# Mutating a minibinder against a VapC family toxin

The starting design is a helical minibinder of 82 residues, modelled against a VapC family toxin from a bacterial type II toxin-antitoxin system.

Target sequence: MSAARARKYVLDTNLFIQAFRAPAANAELQRFHLLFAPFEFLSAVVAQELLAGTRTRADRRKLQRHVLDVFARRGRIVAPSARAWEQSGIVLAELVRREGLALRRDVLLAVSCREAGLVLVTDNGRDFDRIARITNFEFIEPWPVPTHG

Starting binder: EEEELEELLERRFGEIAKNERQKEIVREWVADFLDFFFSFYELIKLIYSEEELKELEKELKEIIKEMGEFFRENPEYLFEFR

A model of the two together, with the target as the first chain:
């Protein structure tokens, strides 16, 4: 039983996309917010992907206002440092050597989360398990429950 | 209705707080959630049908009830692990 310390979380991109598409997925996101809103951060990697998925300038402005700006005005957007970018290259090289996989964005996100002490929430456990074997970062599958401990 | 939701959350979660420090923690927590929820909801109103919005509202009411009961039974998760 580890001493409990407040965990800080980053949600992977697909969790937002699922919430946009389905009320049930949205409800799970709101359950997470109700439990963990003070501890939620947005990765700049995820922000980039959300913005890249918009097709019109109007949609992009709405995403900026209603999702990104919520995090920004509270100082909760986290970007990889230059060192994290460099480290992600080293980790990626090892991943390619061991597994033959060039998971560039996943590696960058994982290294950034490790650097910032954030727990990644993602439904892509398979790929992130492979990365975790190379660099010790923390991730969970949706959705975290209050920890005992 | 933002005012109704805020009052419901403060009532359900505010009753768990036993002192002014804990009341402030609850208020800050509710404010964070509401900021996120209503900002996101403004986007969702443009995407969801009326039926989907009603489904979300039903799910949210159940979630708030669930979480109020959970924190009432386990106040340390709200006040000590932060």
């Amino acid at each position: 039983m580890s001493a409990a310390r407040a965990r800080k979380y980053v949600l992977d991109t697909n969790l937002f996309i699922q919430a946009f598409r389905a009320p049930a997925a949205n409800a799970e996101l709101q359950r997470f917010h109700l439990l963990f809103a003070p501890f939620e951060f947005l990765s700049a990697v995820v922000a980039q992907e959300l913005l890249a998925g918009t097709r019109t300038r109007a949609d992009r402005r709405k995403l900026q206002r209603h999702v990104l700006d919520v995090f920004a005005r509270r100082g909760r957007i986290v970007a990889p440092s230059a060192r994290a970018w460099e480290q992600s290259g080293i980790v990626l090289a090892e991943l390619v050597r061991r597994e033959g996989l060039a998971l560039r964005r996943d590696v960058l996100l994982a290294v950034s989360c490790r650097e910032a002490g954030l727990v990644l929430v993602t439904d892509n456990g398979r790929d992130f398990d492979r990365i975790a074997r190379i660099t010790n970062f923390e991730f969970i599958e949706p959705w975290p429950v209050p920890t005992h401990g | 209705e933002e005012e109704e939701l805020e009052e419901l959350l403060e009532r359900r979660f505010g009753e768990i707080a036993k002192n002014e420090r804990q009341k402030e923690i609850v208020r800050e927590w509710v404010a964070d959630f509401l900021d996120f929820f209503f900002s996101f909801y403004e986007l969702i109103k443009l995407i969801y049908s009326e039926e989907e919005l009603k489904e979300l509202e039903k799910e949210l009411k159940e979630i708030i009830k669930e979480m109020g009961e959970f924190f009432r039974e386990n106040p340390e998760y709200l006040f000590e692990f932060r």

The binder's second helix runs along the target, laying F33, F36, F40 and L43 against a surface that includes target F20, H33, L34, H66 and V70. Binder D32 and D35 pair with target arginines. Y48, in the following loop, sits by target P23, and the third helix covers the target from there to L35.

All structures and binding outcomes here are computational estimates, and none has been measured. Each mutant is built on the running best and compared with it. Mutations always refer to the binder.

## F40S

F40, in the second helix, rests against target A19, F20, N26, L29 and V67. Replacing it with serine is predicted to impair binding. S40 only grazes target Q30 and H66, and binder Y48 loses its hydrogen bond to target N26. In this setting, serine probably gives too little back for the lost ring.

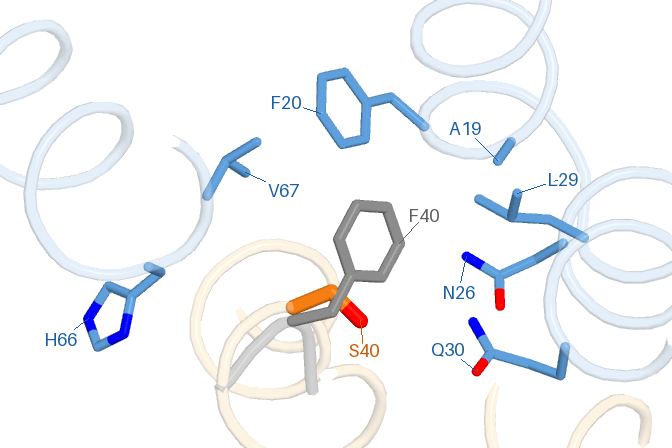
F40S (old side chain gray, new one orange) with target residues in blue, including F20, N26, Q30 and H66. The close-ups each come from a single predicted structure, whose polar contacts are dashed; the description keeps to bonds found in a majority of the models.

## F33W

Binder F33, also in the second helix, touches target Q30, H33 and L34. With tryptophan, the modelled interaction gets weaker. W33 keeps target H33 and L34 but loses Q30, suggesting that the larger ring fits this space less well.

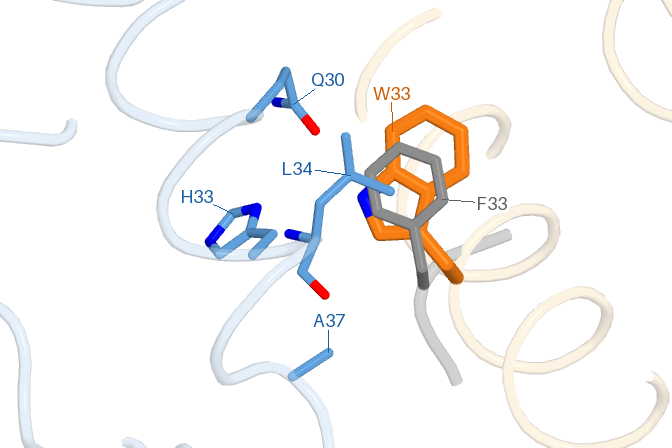
F33W beside target Q30, H33, L34 and A37.

## E66V

From the third helix, E66 forms a salt bridge with target R31. Valine here is predicted to impair binding. It makes no lasting target contact, and the lost charge pair is the likely cost.

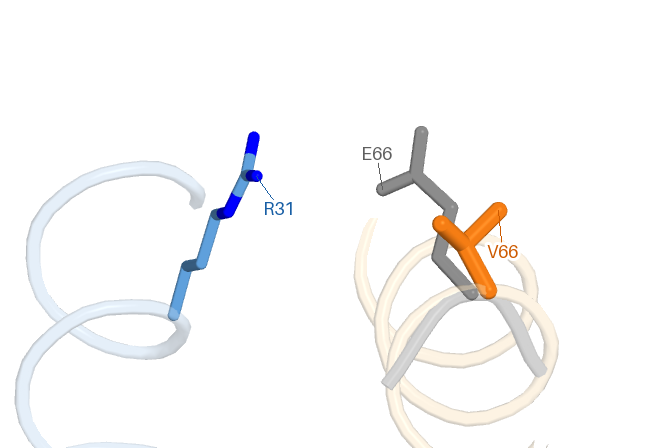
E66V beside target R31.

## L56V

L56, in the third helix, lies against target N26 and A27. Valine leaves predicted binding about the same. It just brushes target N26, while small gains elsewhere, such as binder I47 meeting target F20, may offset the loss. The running best keeps leucine.

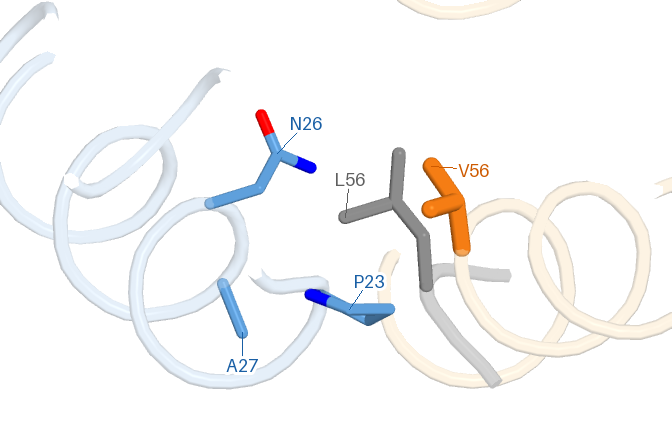
L56V with target P23, N26 and A27.

## Y48N

The loop residue Y48 leans on target P23 and hydrogen-bonds to target N26 and the backbone of A19 and A22. The modelled interaction gets much weaker with asparagine. The mutant cannot be placed reliably on the target, so its contacts are unknown. Asparagine is polar, but probably too short to stand in for tyrosine.

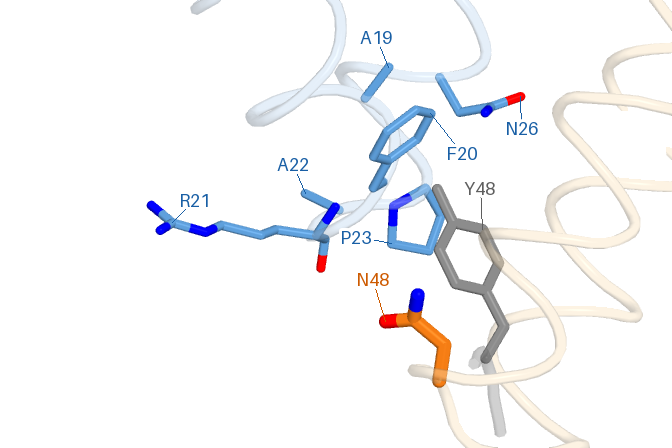
Y48N with target A19 through P23 and N26.

## D32Q

D32, in the second helix, forms salt bridges with target R74 and R76. Glutamine is predicted to improve binding. Q32 hydrogen-bonds to target R76 and lies against A37, P38 and R74, although binder D35 loses its salt bridge to target R73. The longer side chain's packing seems to outweigh the lost charge pairs. D32Q enters the running best.

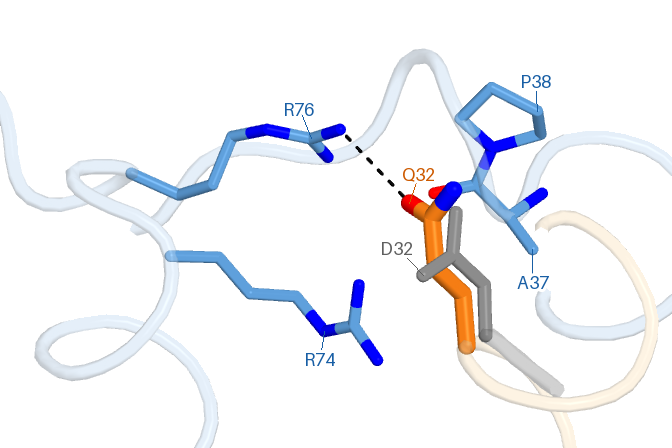
D32Q among target A37, P38, R74 and R76.

## Y48E, E55R, F70W and F71T

Binder Y48 bonds to the target backbone near P23, a residue that binder E55 also touches. Further along the third helix, F70 meets target L35 and P146, and F71 meets target L35. Together, these mutations are predicted to impair binding severely. No reliable bound arrangement emerges. Losing the tyrosine is a plausible cause given Y48N, but the four effects cannot be separated.

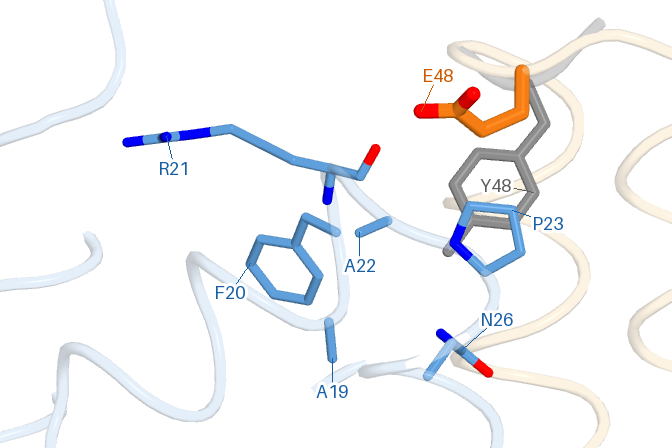
Y48E with target A19 through P23 and N26.

## Y48F

This mutation removes only the hydroxyl of Y48, which hydrogen-bonds to target A19, A22 and N26. The modelled interaction gets far weaker. F48 still lies along target F20 through P23 and N26, but without those bonds. Taken with Y48N, this suggests that the site needs a polar group held at the reach of tyrosine's ring.

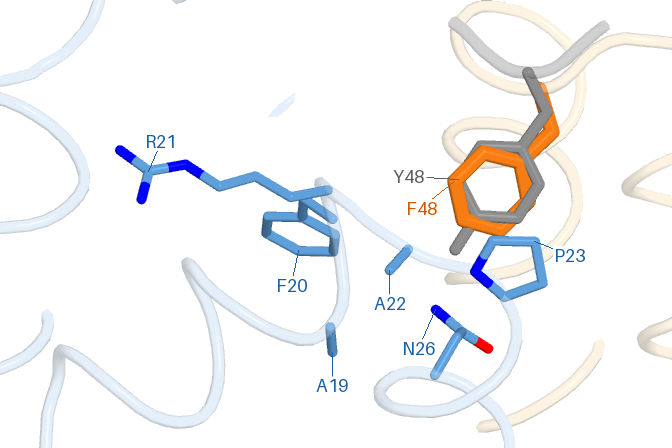
F48 replacing Y48, with target A19 through P23 and N26.

## E42T

E42, in the second helix, rests against target H66. Threonine is predicted to impair binding. It still touches that histidine, so the contacts offer no clear explanation; a shorter side chain may simply meet it less well.

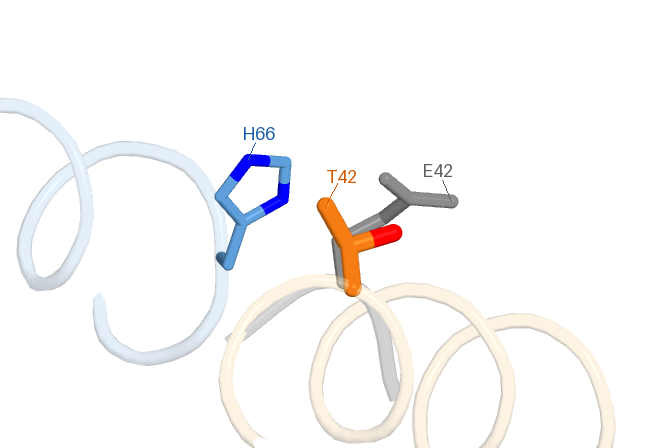
E42T beside target H66.

## R82V

The binder's last residue, R82, only brushes target R5 and F39 in the running best. Predicted binding is essentially unchanged with valine. V82 has no persistent contact, so this end probably contributes little. The mutation is not kept.

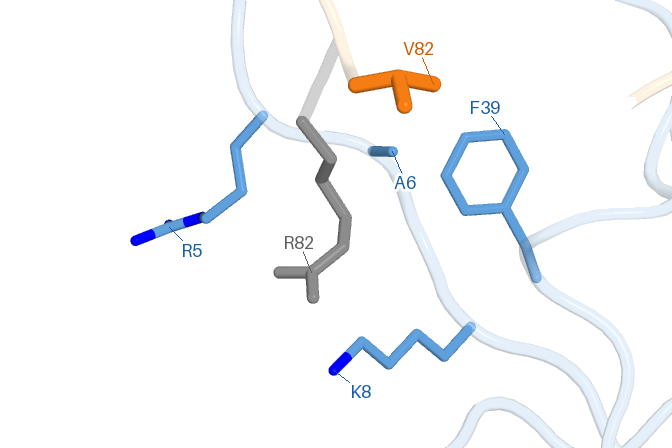
R82V near target R5, A6, K8 and F39.

## M67V

M67, in the third helix, covers target L34 and L35. The modelled interaction gets stronger with valine. V67 touches the same leucines, and binder N74 now reaches target H148. A compact, less flexible side chain may suit this nonpolar patch, though the contacts do not settle the reason. M67V joins D32Q in the running best.

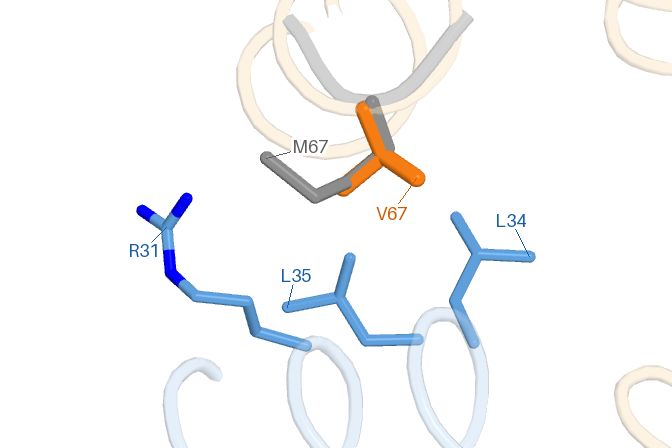
M67V with target R31, L34 and L35.

## F36E, F37D, E52D and E55D

In the second helix, F36 lies against target H33, E40, V70 and F71, and F37 against target Q30. Binder E52 and E55 flank target P23. This combination is predicted to impair binding greatly. The mutant has no dependable placement on the target. Burying acids where aromatic rings sat is probably costly, but no single mutation can be blamed.

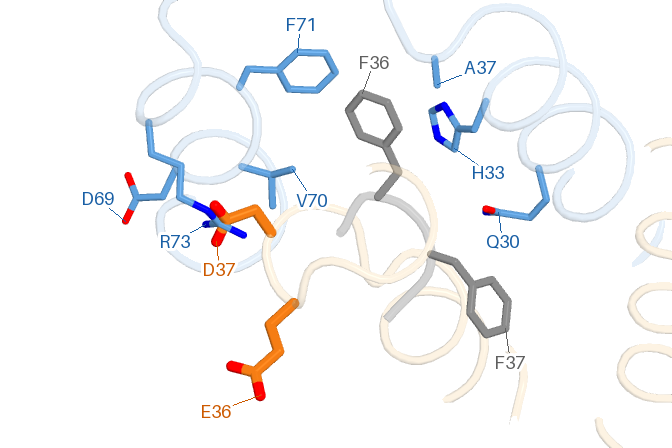
F36E and F37D, overlaid on the earlier design's pose, with target residues including Q30, H33, V70 and F71.

## E52Q

E52, early in the third helix, touches target P23. Glutamine makes no real difference to the modelled interaction. It keeps the proline contact, which presumably does not depend on charge. The running best retains E52.

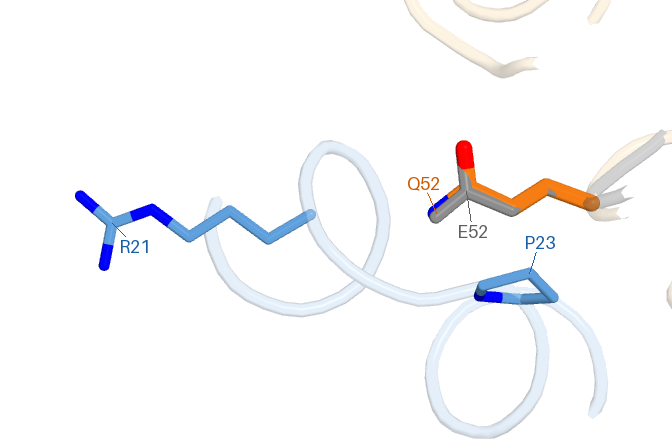
E52Q near target R21 and P23.

## E42Q

Binder E42, next to target H66, now becomes its neutral counterpart. Predicted binding holds steady. Q42 still meets the histidine, and the contrast with threonine suggests that length or shape matters more than charge. E42 stays.

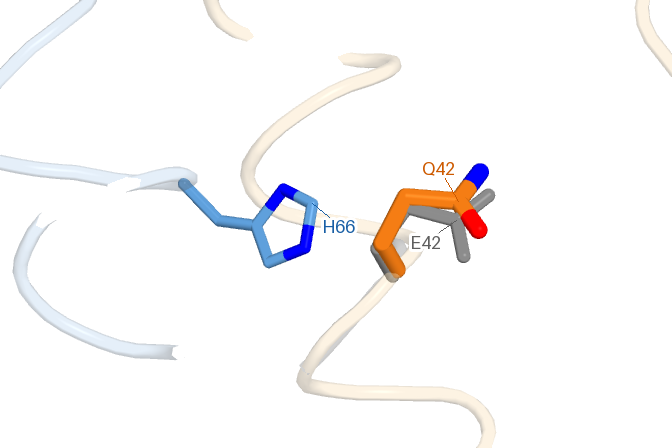
E42Q beside target H66.

## F70V

Binder F70, late in the third helix, touches target L35, P146 and H148. With valine, the modelled interaction is about as strong as before. The new side chain has no stable target contact, and binder Y77 shifts from target L35 toward T147. The ring appears dispensable, but the mutation is not carried forward.

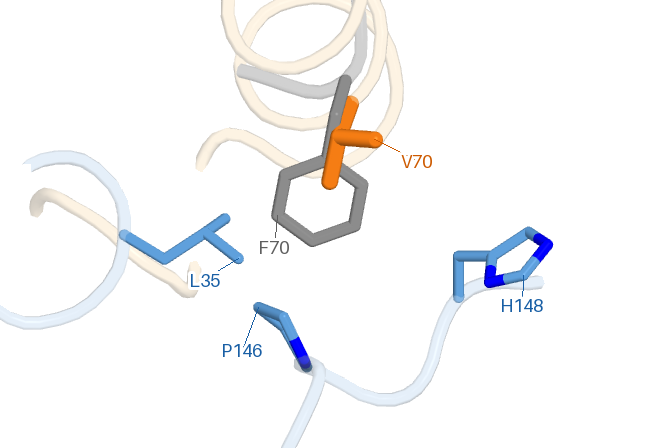
F70V with target L35, P146 and H148.

## L9F, F36L, E55D and E80Y

Binder L9, in the first helix, grazes target L34, while F36 meets target H33, E40, V70 and F71. Binder E55 touches target P23, and E80, in the tail, has no regular partner. The modelled interaction gets much weaker with this set.

F9 settles against target L34, L36 trades target E40 for A37, D55 nearly leaves target P23, and Y80 finds no partner. Binder F33 also loses target Q30. These modest shifts do not explain so large a drop. The earlier four-mutation set that replaced F36 also included E55D, so neither position is isolated.

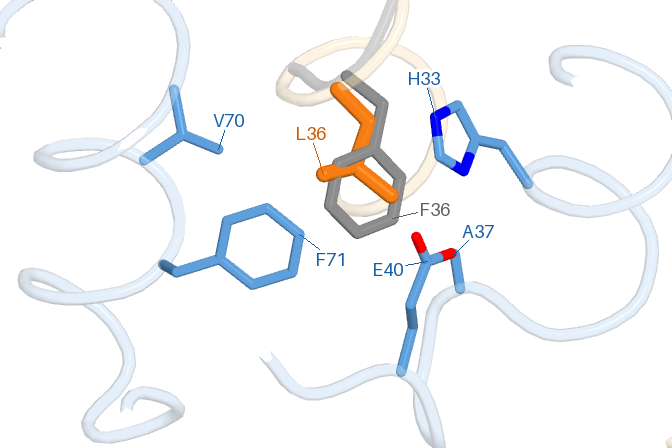
F36L among target H33, A37, E40, V70 and F71.

## E42D

Aspartate shortens binder E42, which lies against target H66, while keeping its charge. The change is predicted to impair binding. D42 still touches the histidine, but binder F70 and N74 lose target H148. With threonine also unfavorable and glutamine tolerated, side-chain length is the likeliest common factor.

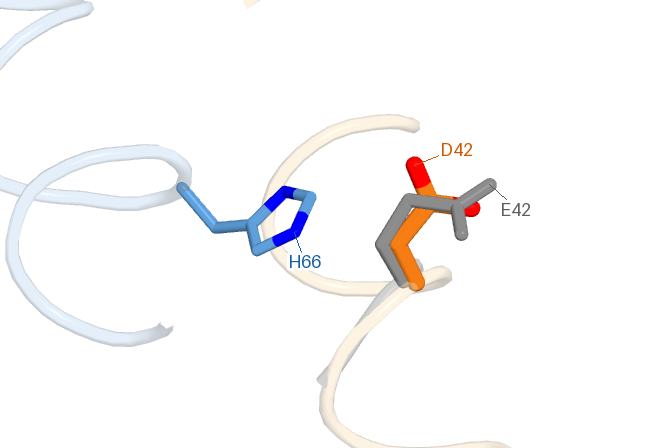
E42D beside target H66.

## S39G, F40S, L46D and Y77L

In the second helix, S39 touches target H66, F40 fills the patch around target F20 and L29, and L46 lies against target K62. Y77, in the fourth helix, meets target L35 and P146 and hydrogen-bonds to the L35 backbone. Together, the mutations are predicted to improve binding.

G39 scarcely reaches target H66, S40 hydrogen-bonds to target N26 and Q30, and D46 forms a salt bridge with target K62. L77 rests on target P146 and H148, and binder L60 gains target Q30.

F40S was unfavorable alone in the starting design, where it lacked these hydrogen bonds. The surrounding changes may let serine reach its partners, or may simply outweigh its cost. No one mutation can take the credit, and all four enter the running best.

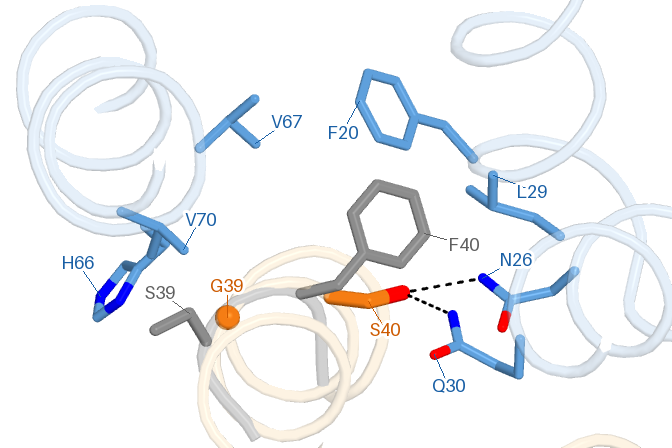
F40S and S39G with target residues including F20, N26, Q30 and H66.

## F70L

Binder F70 now touches target L35 and P146. Leucine leaves the modelled interaction roughly unchanged. L70 only skims target L35, binder E76 loses target H148, and binder L77 loses target P146. As with F70V, these peripheral contacts seem to count for little. F70 is retained.

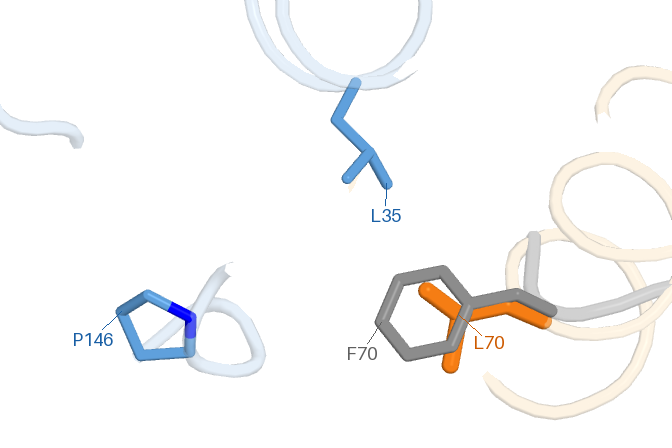
F70L with target L35 and P146.

## The final design

The best design overall carries D32Q, S39G, F40S, L46D, M67V and Y77L. It is predicted to bind far better than the starting design, and its interface is modelled with confidence.

Final binder: EEEELEELLERRFGEIAKNERQKEIVREWVAQFLDFFFGSYELIKDIYSEEELKELEKELKEIIKEVGEFFRENPELLFEFR

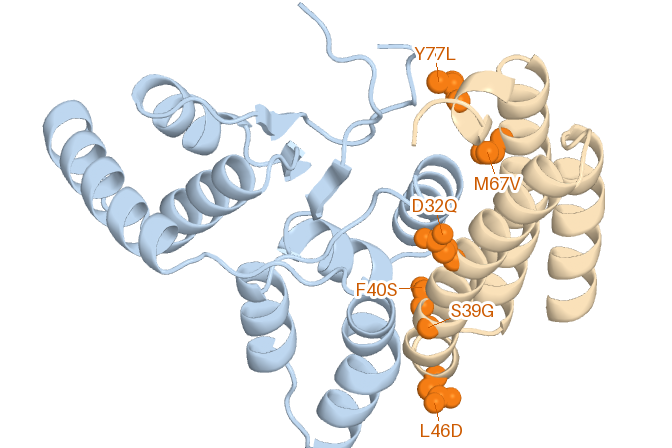
The final complex, with the target pale blue, the binder pale orange and side chains that differ from the start as orange spheres.

## What this target wants from a binder

Most clearly, the predictions favor tyrosine at binder position 48, hydrogen-bonded to the backbone of target A19 and A22. Neither a plain ring nor a short amide substitutes for it.

Along the second helix, they favor phenylalanine over tryptophan at 33, glutamine over aspartate at 32 beside target R74 and R76, and a long polar side chain at 42 against target H66. Keeping the aromatic rings at binder 36 and 37 looks prudent, though they were changed only in combinations. Serine at 40 is favored only as part of a set with G39, L77 and D46, the last pairing with target K62.

In the third helix, the predictions favor glutamate at 66 opposite target R31 and a compact valine at 67 against target L34 and L35. Binder positions 52, 56, 70 and 82 tolerate the replacements tried. The changes they argue against are removing the Y48 hydroxyl, shortening E42, enlarging F33, breaking the E66 salt bridge and cutting F40 down to serine on its own.